Student: A lone tryptophan sits beside a run of acidic residues in this site on a YbaB/EbfC DNA-binding family protein from Actinomycetes. The binder is a 72-residue minibinder.

Target: MRIEVEGSNPTADLESLRDWFAEVDELRGRVDEIQAPAGADKLGPLLEALSVAAGSGGVAAAVAASVIAWLRTRAGVVRVRVERPDGTKVSVDATSVRTLSPEAVRAQVEQLLSAIEPPR

Starting binder: HSEILEEIRRELINYIYQMVYLNEILDEILYRNEGGDGGIDEAKALRIFAQVKRLYEKHFEKKIEAKLKKAA

The two are predicted to dock like this:
């Protein structure tokens, strides 16, 4: 699956999210960086997206928990977009997760898991 | 009076509140595992939760440390 971040500083936020994923055992070794080519101004490659190797409910749970918790640490306008190889897309906003009641956060986690996991 | 102390107090309250939200995330993961075949087992769900919780704790610690540096 492909994961992108939108906001005022998407590269820095995506690097932060990558660092979070690296600390979760279910995601270790399953996350690849998707980088834009270096620009004409000699800046190095910019992190454009993360690619997570889907394959189990453990991966989906780890992504959902990490993304929701990470979004609650963001102070500004930030959105995470998750796209499956089949073209299924879901997005979650930091503002939404910061203002939701506990039961509404639970519904957001279920919604993200349903979009990430294959239907049974 | 210290505006920094009030900011730290608010961060502690937010930390406690975030723990409530992390528990809701865990409950949904466990519920989904209970409701279907091929989900994750409880031990794996708890490990994911512990790792995510530790990540938030590191974020909170850095946030407090940064506020103390601004006061210096």
């Amino acid at each position: 699956m492909r994961i992108e971040v939108e906001g005022s500083n998407p590269t820095a936020d995506l690097e932060s999210l990558r660092d979070w994923f690296a600390e979760v055992d279910e995601l270790r070794g399953r996350v690849d960086e998707i980088q834009a080519p270096a620009g004409a101004d000699k800046l190095g490659p910019l992190l454009e997206a993360l690619s997570v190797a889907a394959g189990s409910g453990g991966v989906a749970a780890a992504v959902a928990a990490s993304v929701i918790a990470w979004l609650r640490t963001r102070a500004g306008v930030v959105r995470v977009r998750v796209e499956r190889p089949d073209g299924t897309k879901v997005s979650v906003d930091a503002t939404s997760v910061r203002t939701l009641s506990p039961e509404a956060v639970r519904a957001q986690v279920e919604q993200l898991l349903s979009a990430i996991e294959p239907p049974r | 009076h210290s505006e920094i102390l009030e900011e730290i107090r608010r961060e502690l309250i937010n930390y406690i509140y975030q723990m409530v939200y992390l528990n809701e995330i865990l409950d949904e993961i466990l519920y989904r595992n209970e409701g279907g075949d091929g989900g994750i087992d409880e031990a794996k769900a708890l490990r994911i939760f512990a790792q995510v919780k530790r990540l938030y704790e590191k974020h909170f610690e850095k946030k407090i440390e940064a506020k103390l540096k601004k006061a210096a």

Tutor: Every structure and binding outcome here is a computer prediction, with nothing measured.

Student: Could E28Y, Q51M and H59Y give the binder a tighter hold?

Tutor: No, the predicted hold is far looser. The changes remove E28's salt bridge to target R106 and Q51's hydrogen bonds to target D25. The mutant cannot be placed reliably, so its new contacts are unknown.

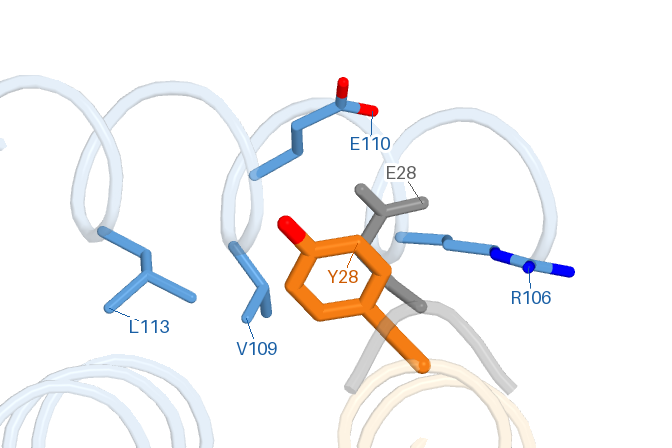
E28Y beside target R106, V109 and E110, with the old side chain gray, the new one orange and target residues blue. Only one of the repeated predictions is pictured each time, with dashes for its possible hydrogen bonds; the text goes by what most predictions agree on, which may be fewer bonds.

Student: Do R32P, R47F, L55I and K58L give better affinity than the start?

Tutor: No, far poorer predicted affinity, with no dependable pose. R32's salt bridges to target E110 and E117 go, and proline may disrupt the binder's first helix. L55, which lies against target W20, is also replaced.

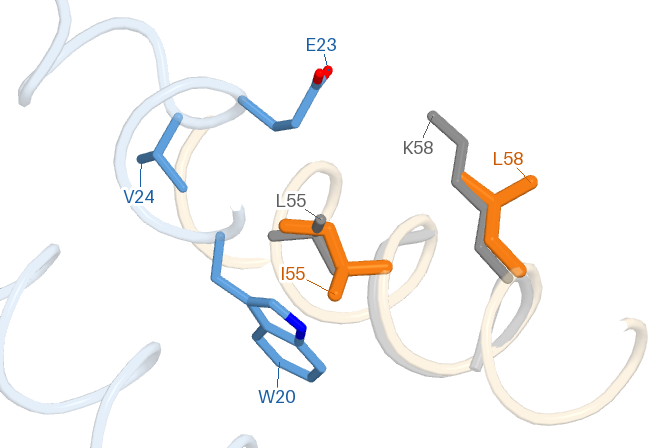
L55I and K58L, overlaid on the earlier pose, near target W20 and E23.

Student: How does E24W, G38I and V52K stack up?

Tutor: Far behind in predicted binding, again without a trustworthy pose. E24's salt bridge to target R106 is lost, and lysine may be hard to bury where V52 meets target A65.

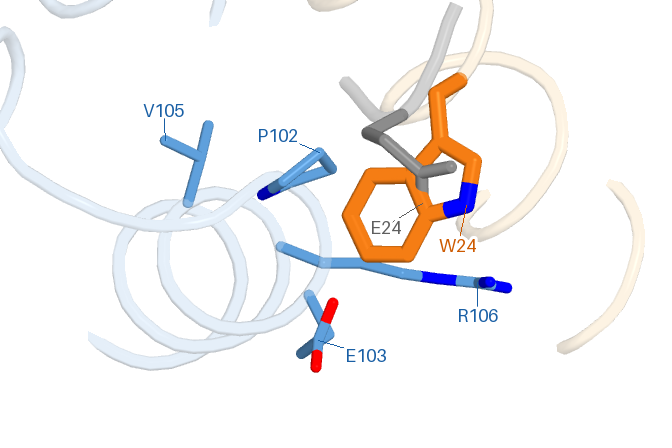
E24W, overlaid on the earlier pose, near target P102 and R106.

Student: Judge Y17E, Y21V and I40L: does binding drop?

Tutor: No, predicted binding climbs, making this the incumbent, the design that further changes build on. V21 keeps target R72 and V105 while giving up tyrosine's other contacts. E17 grazes target R72, and L40 rests on target G58. These contacts don't explain the gain.

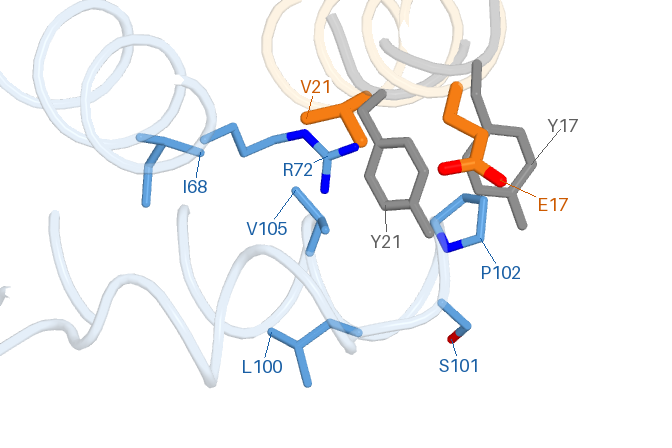
Y21V and Y17E near target R72, P102 and V105.

Student: Would E24A, V52I and L55P likely compromise the hold?

Tutor: Yes, a weaker hold is expected. A24 cannot form the salt bridge to target R106, while I52 keeps target A65. P55 still meets target W20 and E23, but may distort the binder's second helix.

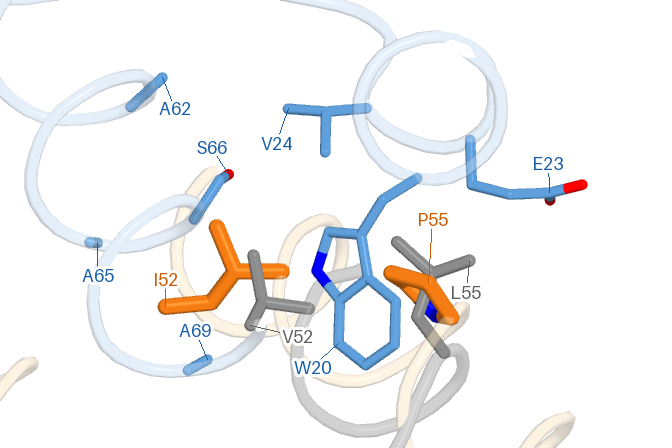
V52I and L55P near target W20, E23 and A65.

Student: Could E17H, L22I, G39S and R47V tighten the hold?

Tutor: No, the modelled hold loosens. R47 pairs with target D25 and E26, whereas valine reaches neither. That is a plausible cause, since the other three positions hardly touch the target.

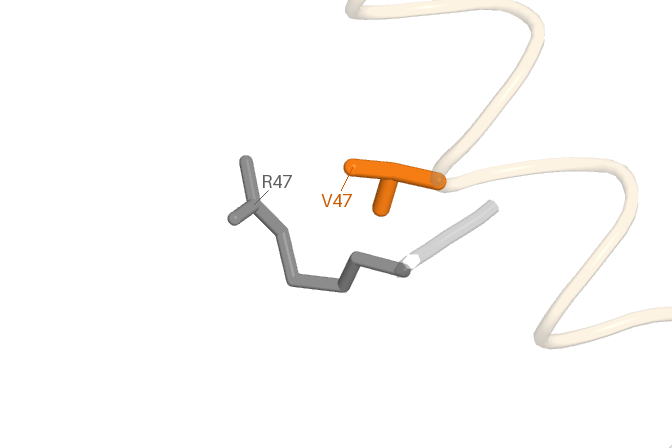
R47V, with the old binder overlaid on the new pose.

Student: Do Q18L, L22I and L40N improve on the incumbent's affinity?

Tutor: No, predicted affinity is poorer. L18 lies against target A69 and R72 without glutamine's hydrogen bond, I22 stays peripheral, and N40 loses leucine's contact with target G58.

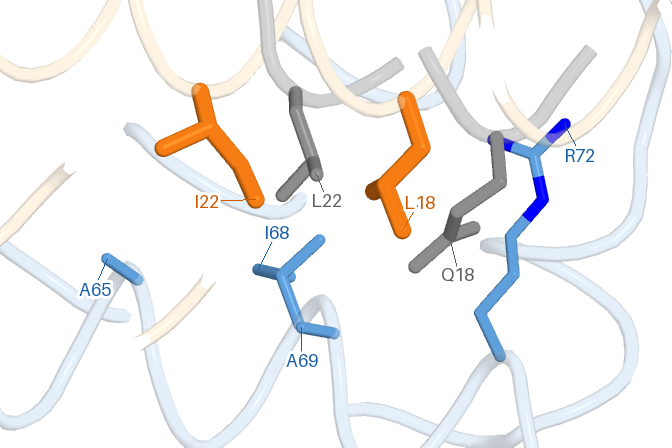
Q18L and L22I near target A69 and R72.

Student: How does E28L, D37K and Q51H compare?

Tutor: It is predicted to fall behind. L28 trades a salt bridge with target R106 for packing, H51 still hydrogen-bonds to target D25, and K37 makes no lasting contact. No single culprit stands out.

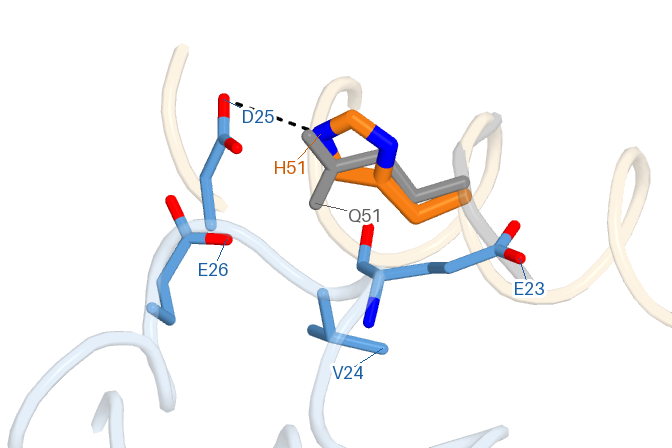
Q51H near target E23, V24 and D25.

Student: Judge V20A, E28L, I29F and K44E: does binding drop?

Tutor: No, computed binding climbs, and this becomes the incumbent. F29 extends beyond target A61 to A65 and L113, perhaps because the small alanines leave room for a ring. L28 covers target R106, V109 and E110, removing a negative charge beside that glutamate. A20 keeps target P102, while E44 brings a like charge near target E26. No change can take sole credit.

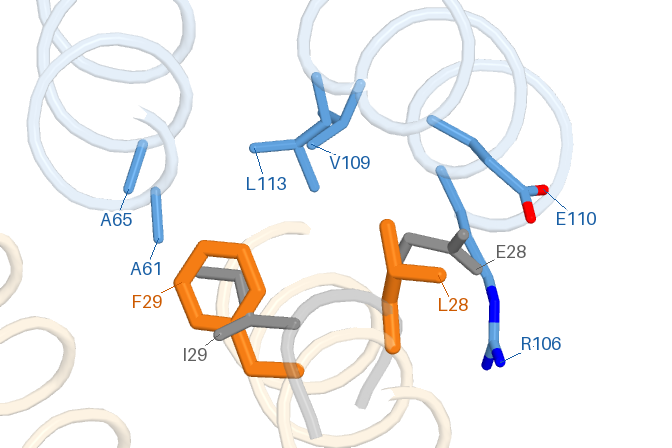
E28L and I29F near target A61, A65, V109 and L113.

Student: Would E24D, E44L and R47Q compromise the hold?

Tutor: Yes, that is the prediction. The shorter D24 keeps the salt bridge to target R106 but loses target P102 and E103. Q47 gives up the salt bridge to target E26, which L44 only brushes.

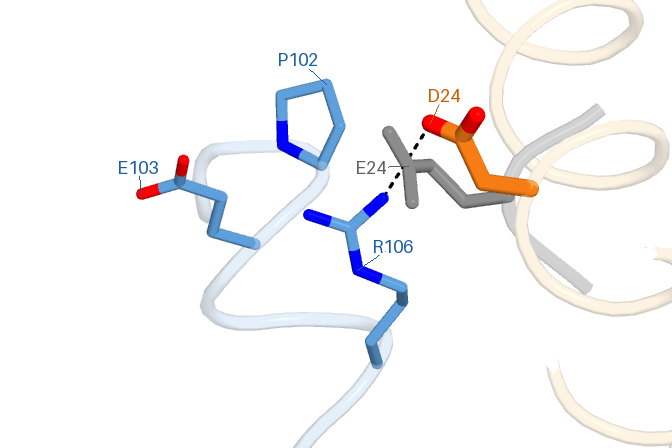
E24D near target P102, E103 and R106.

Student: Could N33I, G39D and V52I give a tighter hold?

Tutor: Yes, the predicted hold is tighter, and all three carry forward. D39 meets target S56 and hydrogen-bonds to the backbone of target G57, possibly steadying the binder's loop. I52 stays on target A65, and I33 has no lasting contact. Binder Y56 also gains a hydrogen bond to the backbone of target A69.

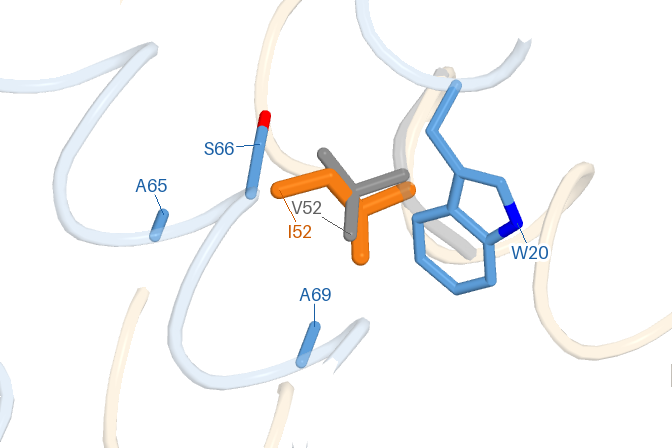
V52I near target A65 and S66.

Student: Do L28M, D37L and R54Q give better affinity?

Tutor: No, computed affinity is poorer. M28 keeps leucine's partners and adds target L113, and the other two positions are marginal, so their contacts leave the loss unexplained.

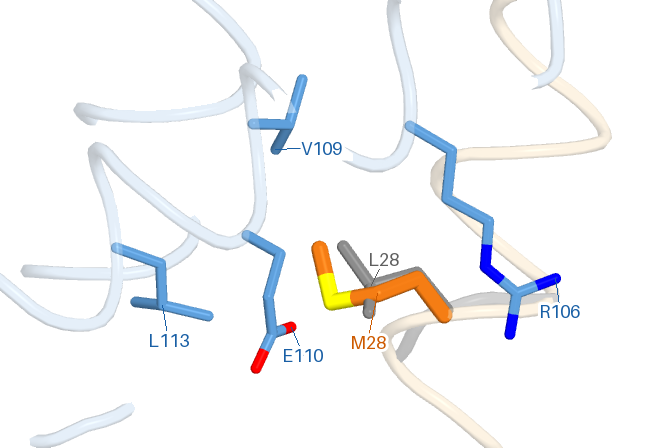
L28M near target R106, V109, E110 and L113.

Student: How does D27L, F29I and D37K stack up against the incumbent?

Tutor: Far behind in predicted binding. Where F29 covers target A61 and A65, isoleucine only grazes A61. Binder positions 27 and 37 scarcely reach the target, so losing the ring is the likeliest cause.

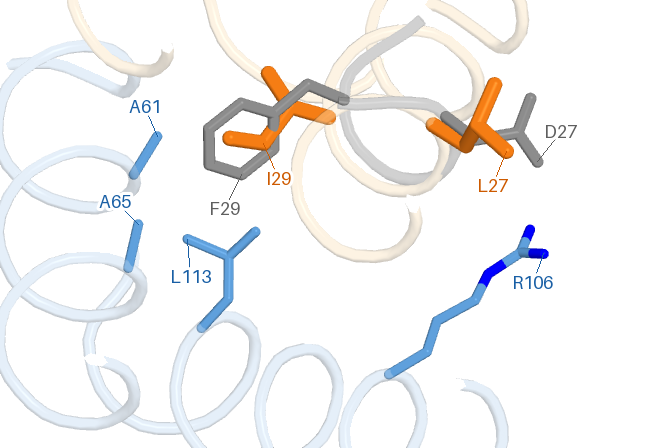
F29I and D27L near target A61, A65 and R106.

Student: Judge E17D, E24A, F29I and Y56L: does binding drop?

Tutor: Yes, predicted binding drops steeply. The F29 ring goes again, along with E24's salt bridge to target R106. L56 keeps target W20 but loses target A69 and T73. Several losses may add up.

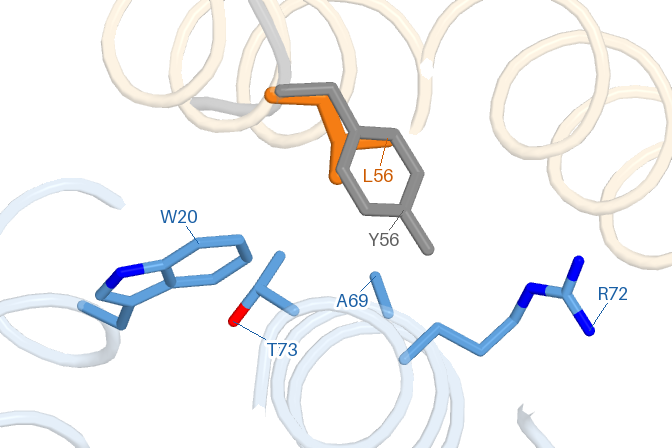
Y56L near target W20, A69 and T73.

Student: Would I4T and Q18N likely compromise the hold?

Tutor: Unlikely; the hold is predicted to tighten, and this becomes the incumbent. N18 keeps the hydrogen bond to target R72 without glutamine's packing, and position 4 has no lasting contact before or after. The contacts don't reveal why this helps.

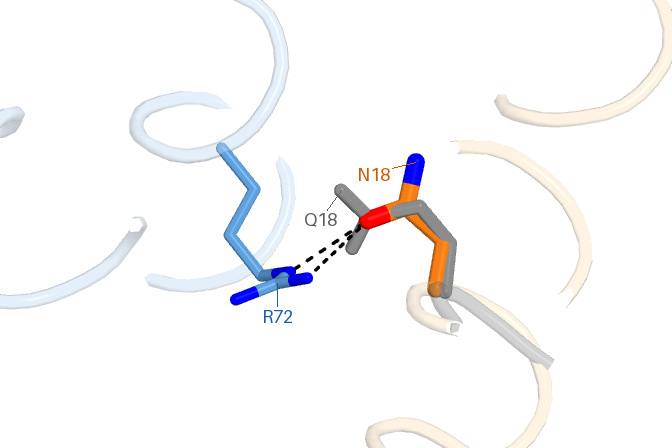
Q18N beside target R72.

Student: Could L40Y, R47N and Y56F tighten the hold?

Tutor: No, the modelled hold is looser. F56 keeps tyrosine's packing but lacks the hydroxyl for bonding to target A69. N47 exchanges the salt bridge to target E26 for a hydrogen bond to target D25. These losses may outweigh Y40's added contact with target G57 and G58.

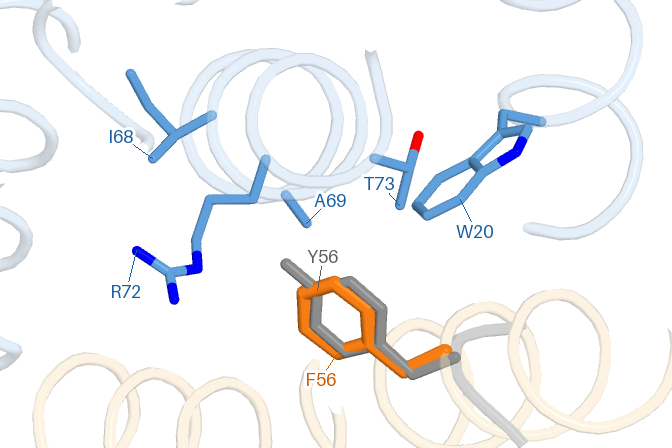
Y56F near target W20, A69 and T73.

Student: Which design comes out best overall?

Tutor: The incumbent formed by I4T and Q18N, which is predicted to bind far better than the start. It also carries Y17E, V20A, Y21V, E28L, I29F, N33I, G39D, I40L, K44E and V52I.

Its sequence: HSETLEEIRRELINYIENMAVLNEILDLFLYRIEGGDGDLDEAEALRIFAQIKRLYEKHFEKKIEAKLKKAA

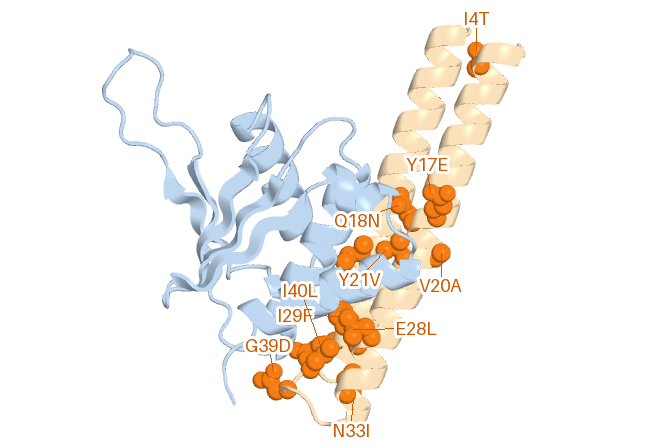
The final complex, with the target pale blue, the binder pale orange and side chains that differ from the start as orange spheres.

Student: What does this target want from a binder?

Tutor: The predictions favor a nonpolar center with polar edges, though the changes come in groups, so each position's role is an inference. In the center, they favor an aromatic ring at binder position 29 over target A61 and A65. Around it sit aliphatic side chains: binder I25 and L28 on target V109, I48 and I52 on the target's alanines, and L55 on target W20. Binder Y56 offers a ring to that tryptophan and a hydrogen bond to target A69.

At the edges, they favor complementary charges: binder E24 with target R106, R32 with target E117, and R47 with target E26. Hydrogen bonds run from binder N18 to target R72, D39 to target G57, and Q51 to target D25.

The predictions argue against proline in either helix, lysine at binder position 52, and swapping the rings at 29 or 56 for aliphatic side chains. Every mutant that replaces binder E24 or R47 is also predicted to bind less well.